Q: The target is the C-deglycosylation enzyme beta subunit from Micrococcales: MLETALREDALTAVPGGFELRLGLPWIRSMPLSSIAGLSVAVDGVGVEPGELSVMLGRRRVQPAALQAEPGWWFVQDRLVLEGQRKLSRGPHDVAVDLLLMVPYLQARPGSPLVLPFHLEARLGLDRVPVPSVSRDVA

The starting nanobody, numbered sequentially along its chain, is: QVQLVESGGGLVQPGGSLRLSCVDSRSISSSIYMNWYRQAPGKERELVAALSRYGYPYYADSVKGRFTISRDNAKNTVYLQMRDLKPEDTAVYYCNLLEPNSFEGGPWGQGTQVTVSS

Computed backbone of the complex, before any changes:
């Protein structure tokens, strides 16, 4: 589950930086508005908040704006993140911190109403896409 | 024993301000999220604000523009600055510091009561 969130073809170069395709690390599809926090680090260095965007089709939105989005993140699909940092060829250590609001999840007293995920993988830049049913979240 | 201690609550008039503090004896820099929640009588606990370890803030729509979350790592303290308080902000406020992939969460403190009434 956590390992499938960052597939081998997740990291691609684009003009001005990179795109990162992130799978949902939860077992049920969630509204985009369930994302309460989102941050990315590459090779141990965080992407500045103003340099990280979420791509929803042709729209570029700030991560904080996701709480107003009406769309869904389906379990098979990938959220497209764009970072304004040029990456060298070769492997990179990518880390994503994600906070998901799951209002009905309480395992016991003191359990949070939200879930904190730390997702990491060593990814090659511009690996050949692996065929799948996944689509980009729009 | 490790406990989160919330403070700074009180009785204020509508339009007033309060600054809540959350102190943990551990370093807050090891947490991936520093969150504030609130719970009004008869309601479920809700997330009010969150701050990632890289400084990305989140605010619930009901408080956006009025509340500011911040941290002071040297003091192991997370703050919630509340301005333009409204009666609907009345609740017990709790902080929670989240570790990676911890679905059980950490311990909750007793919280701090905020009451907005004329």
């Amino acid at each position: 589950m956590l390992e499938t969130a960052l597939r081998e073809d997740a990291l691609t170069a684009v003009p001005g930086g990179f795109e990162l395709r992130l799978g949902l690390p939860w077992i049920r599809s969630m509204p985009l508005s369930s994302i309460a926090g989102l941050s990315v680090a590459v090779d141990g260095v965080g992407v500045e908040p103003g340099e990280l965007s979420v791509m929803l089709g042709r729209r570029r939105v700030q991560p904080a704006a996701l709480q107003a989005e009406p769309g869904w993140w389906f379990v098979q699909d990938r959220l497209v993140l764009e970072g304004q940092r040029k990456l060298s060829r070769g492997p990179h250590d990518v880390a994503v911190d994600l906070l998901l609001m799951v209002p009905y999840l309480q395992a016991r007293p003191g359990s949070p109403l939200v879930l904190p995920f730390h997702l990491e993988a060593r990814l090659g830049l511009d690996r050949v896409p692996v065929p799948s049913v996944s689509r980009d979240v729009a | 024993q490790v406990q989160l201690v919330e403070s700074g609550g009180g009785l204020v008039q509508p339009g007033g301000s309060l600054r809540l503090s959350c102190v943990d004896s551990r370093s807050i820099s090891s947490s991936i999220y520093m969150n504030w929640y609130r719970q009004a009588p008869g309601k479920e606990r809700e997330l009010v604000a969150a701050l990632s370890r890289y400084g990305y803030p989140y605010y619930a729509d009901s408080v956006k523009g009025r509340f500011t979350i911040s941290r002071d790592n040297a003091k192991n303290t997370v703050y919630l600055q509340m301005r333009d308080l409204k009666p609907e902000d009345t609740a017990v406020y709790y902080c929670n510091l989240l570790e990676p992939n911890s679905f059980e969460g950490g311990p909750w403190g007793q919280g701090t009561q905020v009451t907005v009434s004329s």

A: All structures and binding effects here are computed predictions, not experimental findings.

Q: The first round pairs Tyr33Phe in CDR1 with Gly105Leu in CDR3. Tyr33 lies against target Gly37 and Asp97 through Leu99, hydrogen bonding to nearby backbone; Gly105 has no steady contact. Would the pair change binding?

A: Yes, predicted binding is stronger, and this becomes the reference. Phe33 keeps the packing without the hydrogen bonds, while Leu105 grazes target Ser111, Pro112 and Val114. The hydroxyl seems dispensable, though either mutation could explain the gain.

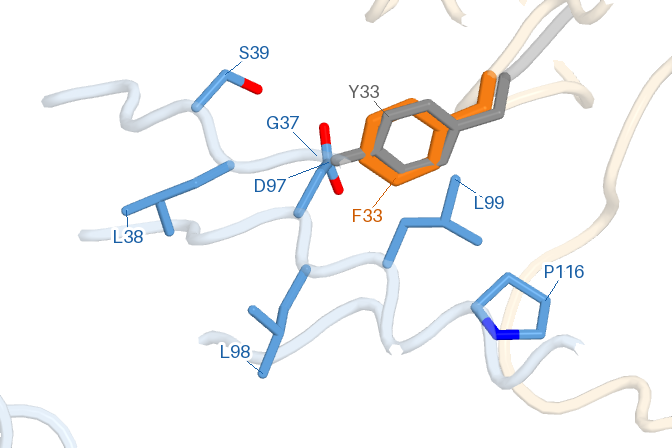
Tyr33Phe, with the old side chain gray, the new one orange, and target residues including Gly37, Asp97 and Leu99 blue. These views use one predicted model apiece and draw its polar contacts as dashes; the text goes by what most predictions agree on, which may be fewer bonds.

Q: Next come Tyr56Arg in CDR2 and Leu98Gly in CDR3. Tyr56 covers a target patch around Ser39 and Pro49 and bonds to the Val47 and Glu48 backbone; binder Leu98 touches target Pro116. Would this variant bind less well than the reference?

A: Yes, less well in the prediction. The binder shifts, Arg56 retains only target Pro49, and Gly98 has no steady partner. Lost packing at either site may be responsible.

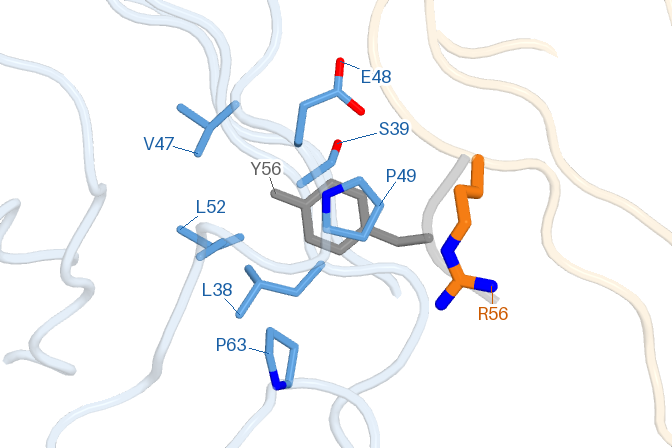
Tyr56Arg beside target Ser39, Val47, Glu48 and Pro49.

Q: In CDR2, Tyr54 rests on target Ser39, Ala41 and Gly46. Does Tyr54Leu lose or gain affinity?

A: It gains predicted affinity and becomes the reference. Leu54 still meets Ser39 and Gly46, while binder Arg53 loses its hydrogen bond to target His118. Leucine may fit more easily than a ring, although the contacts alone don't explain the gain.

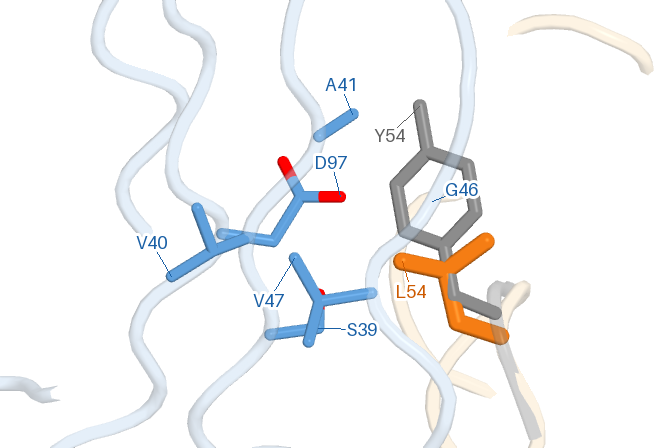
Tyr54Leu beside target Ser39, Ala41 and Gly46.

Q: Ala50 in CDR2 brushes target Leu99, and Phe103 in CDR3 sits against target Trp26, Leu115 and Phe117. Does Ala50Leu with Phe103Leu raise, lower or preserve binding?

A: It lowers predicted binding sharply, leaving no reliable placement of the binder. Crowding at 50 or loss of aromatic packing at 103 are possible causes.

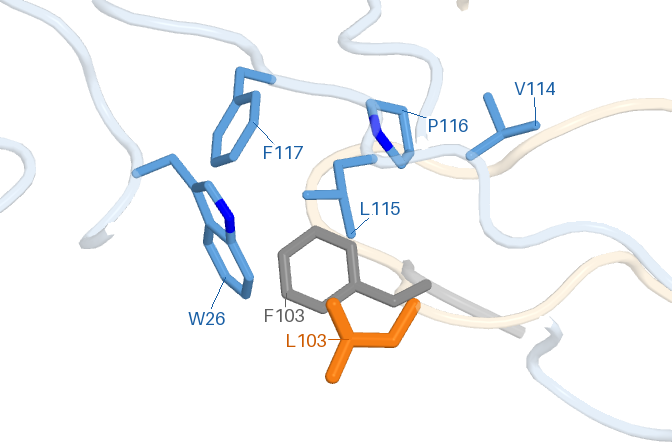
Phe103Leu near target Trp26, Leu115 and Phe117.

Q: Binder Phe33 contacts target Gly37 and Asp97 through Leu99. Is Phe33Trp worth synthesizing for tighter binding?

A: No, it is expected to bind far worse. Trp33 adds target Pro116, but binder Tyr37, Leu47 and Phe103 lose target Pro112, Met101 and Phe117, respectively. The larger ring probably unsettles the rest of the interface.

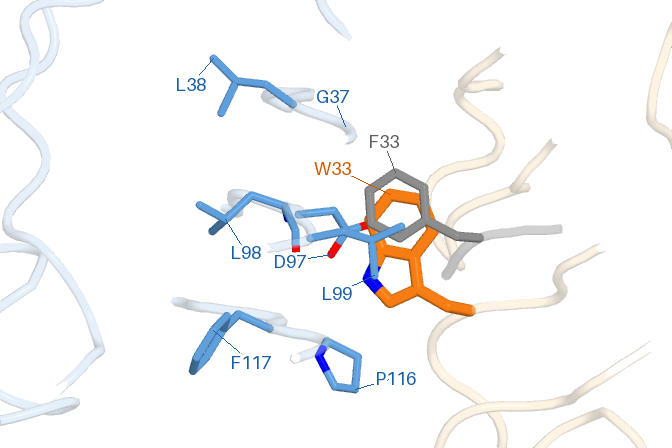
Phe33Trp among target Gly37, Asp97, Leu99 and Pro116.

Q: In CDR2, Arg53 forms a salt bridge with target Asp97, while Tyr56 engages target Ser39 and the stretch around Glu48. Would Arg53Gly with Tyr56Arg bind less well?

A: Yes, far less well by prediction, with no dependable pose to inspect. Removing both the salt bridge and the ring may leave CDR2 poorly anchored, and glycine could loosen the loop.

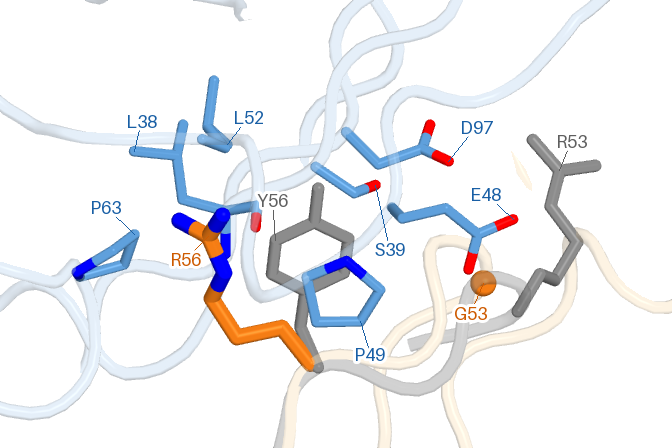
Tyr56Arg and Arg53Gly, laid onto the earlier design's pose, near target Ser39, Glu48, Pro49 and Asp97.

Q: Pro100 in CDR3 leans on target His118. Does Pro100Ile cost affinity or add it?

A: It costs a great deal of predicted affinity, and the binder's placement becomes uncertain. Isoleucine's branched bulk may not fit there, or may reshape the loop.

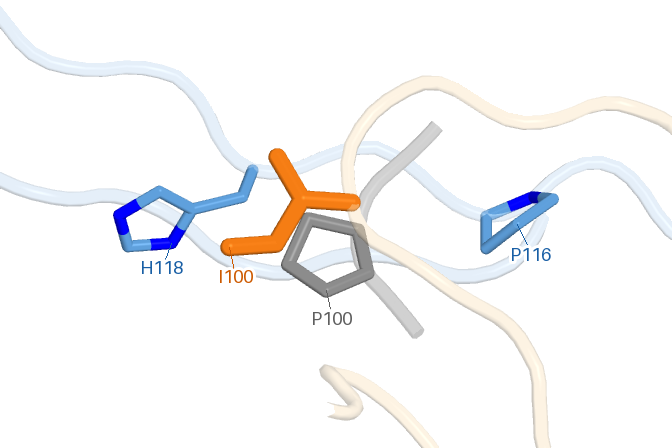
Pro100Ile beside target Pro116 and His118.

Q: Leu54Tyr and Tyr58Leu both alter CDR2, where Leu54 touches target Ser39 and Gly46, and Tyr58 touches target Ala36 and Gln67. Is binding raised, lowered or preserved?

A: Modelled binding is greatly lowered. Tyr54 regains target Ala41, Leu58 keeps only Ala36, and binder Tyr56 loses its bond to the target's Glu48 backbone. Undoing the favorable change at 54 probably contributes, and losing the ring at 58 may too.

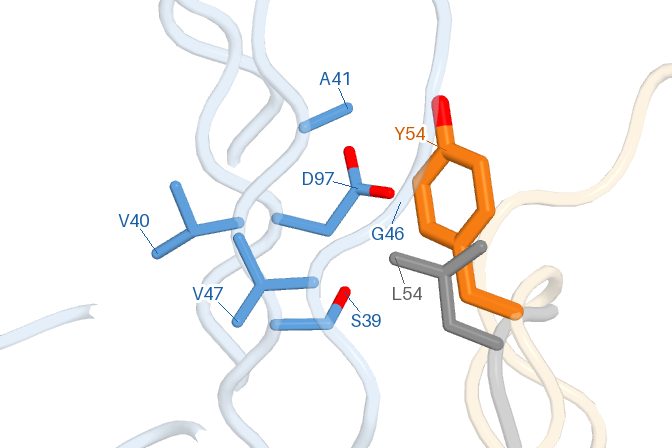
Leu54Tyr beside target Ser39, Ala41 and Gly46.

Q: This round combines Ser52Leu, Arg53Ser and Tyr58Phe in CDR2 with Pro100Ala. On the target, the old residues respectively graze Ser39, pair with Asp97, touch Ala36 and Gln67, and lean on His118. Is the variant worth making?

A: Likely yes: predicted binding improves, making it the reference. Leu52 packs against target Gly37, Leu38, Asp97 and Leu99, and Ser53 hydrogen bonds to Asp97 through both backbone and side chain. Phe58 meets target Ala36 and Gly37, and Ala100 keeps His118. Closer packing along the target's strands may outweigh the lost salt bridge, but no single mutation can be credited.

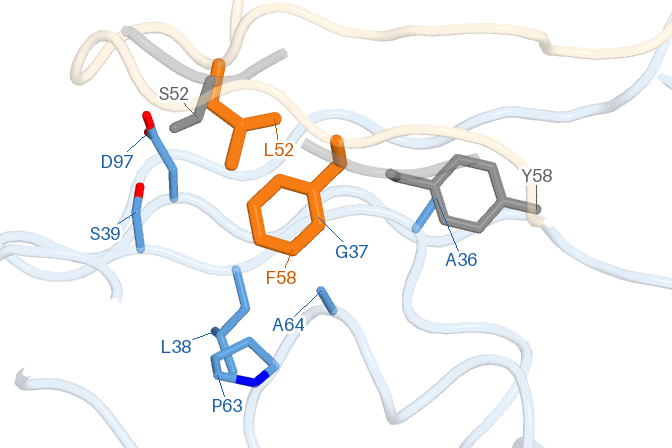
Tyr58Phe and Ser52Leu near target Ala36, Gly37, Leu38 and Asp97.

Q: Binder Tyr56 now contacts target Ser39, Glu48 and Pro49, with a hydrogen bond to Glu48. Would Tyr56Asp bind any differently?

A: Yes, much more weakly in the model. Asp56 only skims Ser39 and Pro49, and binder Glu44 loses its bond to target Gln106. Beyond the lost packing, a negative charge near Glu48 is probably unfavorable.

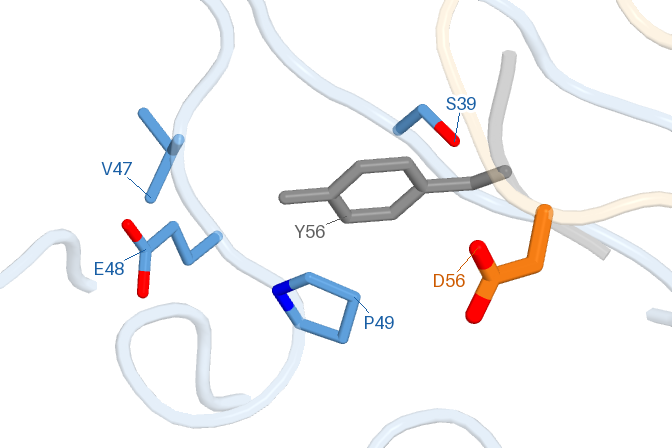
Tyr56Asp beside target Ser39, Glu48 and Pro49.

Q: Tyr56Thr replaces that same tyrosine, alongside Ser31Asn in CDR1, where serine has no lasting target contact. Would this variant bind less well?

A: No, it is predicted to bind better and becomes the reference. Thr56 touches only target Ser39, and Asn31 brushes target His118. A ring at 56 thus appears unnecessary, and a small neutral residue may suit the site, though its effect can't be separated from that of Asn31.

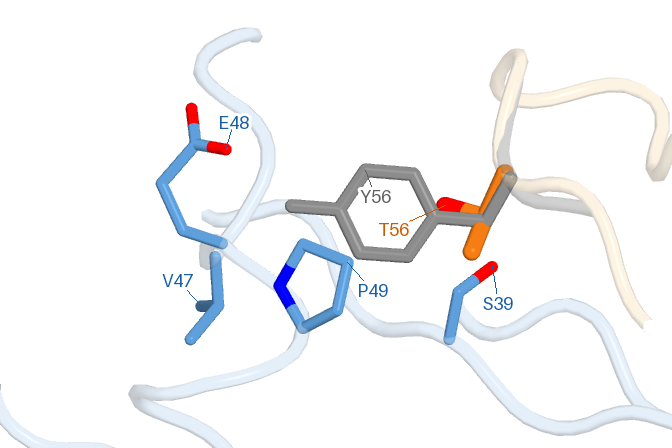
Tyr56Thr beside target Ser39, Glu48 and Pro49.

Q: In CDR3, Leu98 rests on target Val114 and Pro116, and Leu105 on target Ala107. Does Leu98Thr with Leu105Tyr lose or gain affinity?

A: It loses predicted affinity. Tyr105 keeps Ala107 and adds hydrogen bonds to the target backbone at Pro112 and Val114, but Thr98 scarcely reaches Pro116, and binder Phe58 loses some packing. The new bonds may not repay the lost hydrophobic contact.

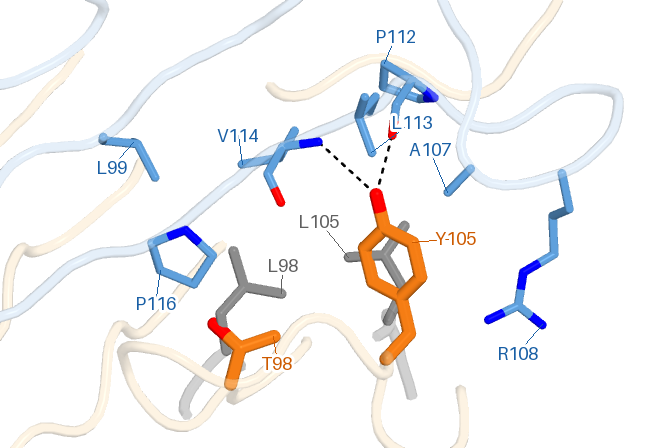
Leu105Tyr and Leu98Thr near target Ala107, Pro112, Val114 and Pro116.

Q: Binder Leu52 covers target Gly37, Leu38, Asp97 and Leu99, while binder Leu54 now nestles among target Val40, Ala41, Ala95 through Asp97, and His118. Does Leu52Ala with Leu54Asp raise, lower or preserve binding?

A: It lowers computed binding steeply. The binder moves, leaving Ala52 with only Asp97 and Asp54 with only target Gly46. Likely causes are the lost nonpolar bulk and the cost of placing a charge in a largely hydrophobic site beside Asp97.

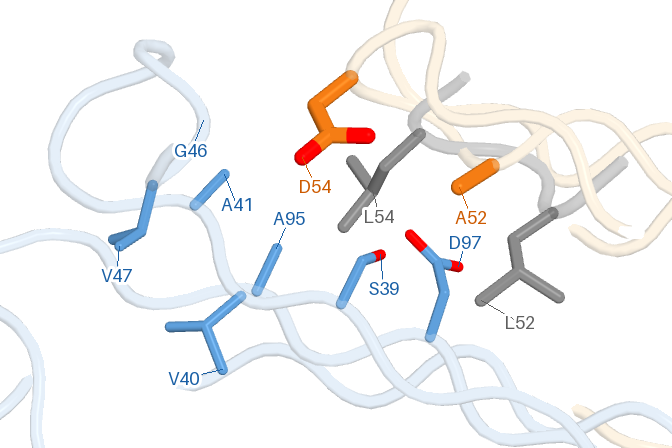
Leu54Asp and Leu52Ala near target Val40, Ala41, Gly46 and Asp97.

Q: Binder Phe58 spans target Ala36 through Leu38, Pro63 and Ala64. Is Phe58Leu worth synthesizing for a tighter binder?

A: No, it is expected to bind worse. Leu58 only grazes target Ala36, Gly37 and Leu99. Binder Tyr59 and Asp61 lose hydrogen bonds to target Gln67, as does binder Lys64 to target Ala64. The ring probably seats this segment against the target's strand and helix.

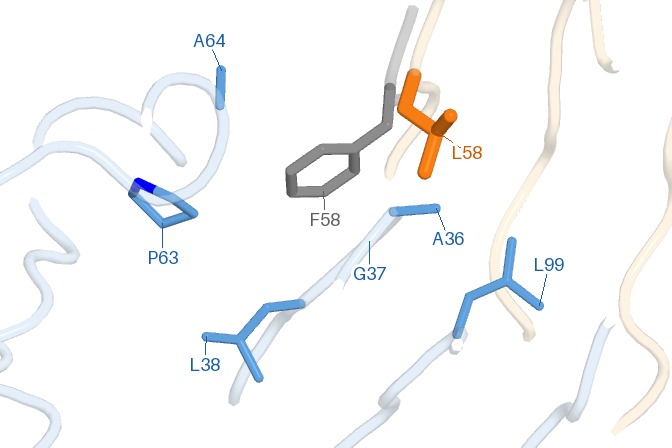
Phe58Leu beside target Ala36, Gly37, Pro63 and Ala64.

Q: Binder Leu54, tucked between target Val40, Val96 and their neighbors, also bonds through its backbone to target Asp97. Would Leu54Phe alter binding?

A: Yes, predicted binding is far weaker. Phe54 touches target Ser39, Ala41, Ala95 and Asp97, but loses Val40, Val96, His118 and the backbone bond. As with tyrosine, a flat ring seems to fit less well than leucine.

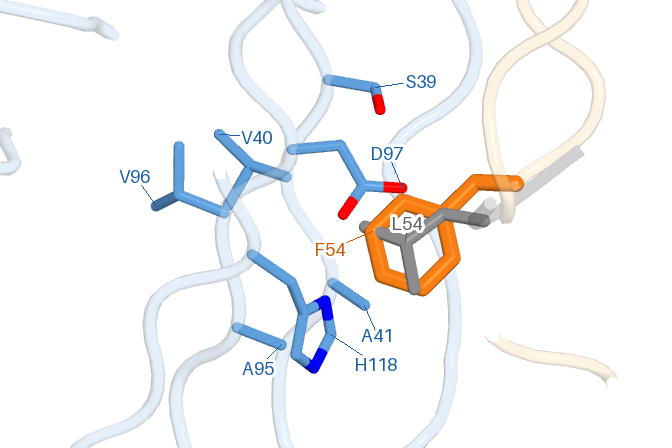
Leu54Phe among target Val40, Ala41, Ala95 and Asp97.

Q: Binder Phe33 now lies against target Asp97, Leu99, Pro116 and Phe117. Would Phe33Tyr bind less well than the reference?

A: Yes, far less well in the model. Tyr33 hydrogen bonds to Asp97 and the Phe117 backbone, yet binder Leu52 loses target Leu38 and binder Phe58 loses target Gly37. Accommodating the hydroxyl and stripping away its water may cost more than those bonds return.

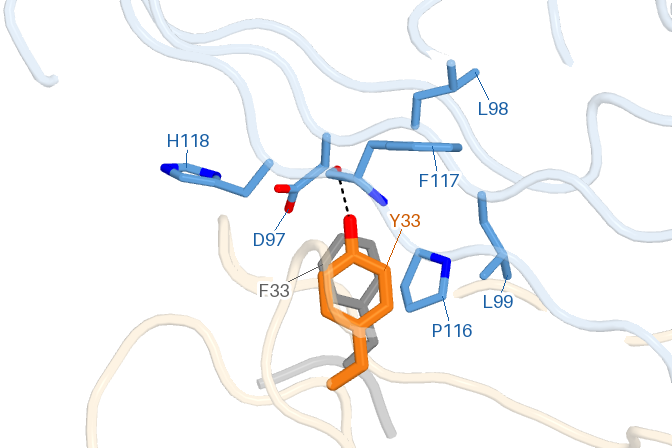
Phe33Tyr among target Asp97, Leu99, Pro116 and Phe117.

Q: Binder Ser53 hydrogen bonds to target Asp97 and His118, and binder Phe103 touches target Leu115. Does Ser53Glu with Phe103Tyr gain or lose affinity?

A: It loses predicted affinity heavily. Glu53 keeps a backbone bond to Asp97 but brings a like charge close to it. Tyr103 touches target Trp26 and Leu115, while binder Phe33 loses target Asp97 and Leu99. Repulsion is a plausible cause, though Tyr103 may share the blame.

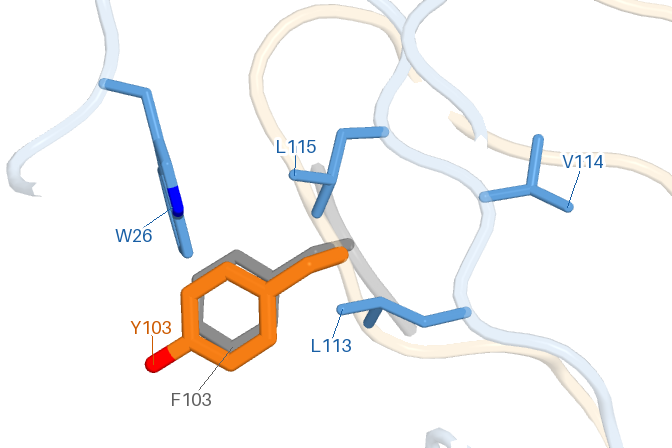
Phe103Tyr beside target Trp26 and Leu115.

Q: Which design comes out best overall?

A: The one carrying Ser31Asn, Tyr33Phe, Ser52Leu, Arg53Ser, Tyr54Leu, Tyr56Thr, Tyr58Phe, Pro100Ala and Gly105Leu. It is predicted to bind far better than the start, with a confidently modelled interface: QVQLVESGGGLVQPGGSLRLSCVDSRSISSNIFMNWYRQAPGKERELVAALLSLGTPFYADSVKGRFTISRDNAKNTVYLQMRDLKPEDTAVYYCNLLEANSFELGPWGQGTQVTVSS

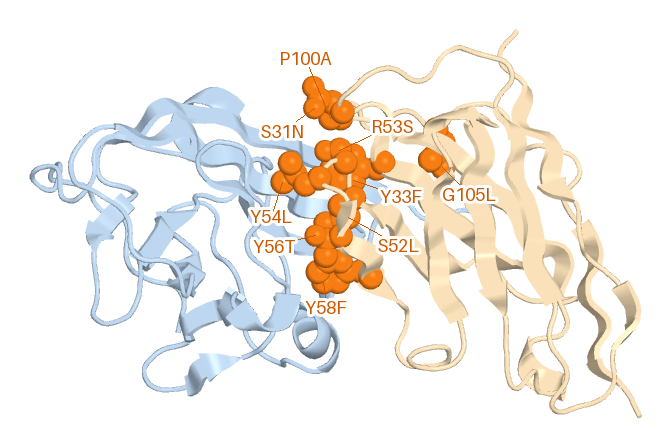
The final complex, with the target pale blue, the binder pale orange, and side chains that differ from the start as orange spheres.

Q: What does this target want from a binder?

A: The predictions favor closely fitted hydrophobic side chains on the target strands around Gly37 and Asp97. Single mutations give the clearest preferences: phenylalanine over tyrosine or tryptophan at binder position 33, leucine over tyrosine or phenylalanine at 54, and phenylalanine over leucine at 58.

Combined mutations suggest, less firmly, leucines at binder positions 52 and 98, phenylalanine at 103, serine at 53 to bond with target Asp97, threonine at 56 and a compact residue at 100. Binder Asn101 adds hydrogen bonds to the target backbone at Pro116 and His118, and framework Glu44 and Arg45 hold the target loop from Gln106 to Gly110, though their alternatives are untested.

The predictions disfavor isoleucine at 100 and acidic side chains facing target Glu48 or Asp97. They also argue against trading good packing for extra hydrogen bonds.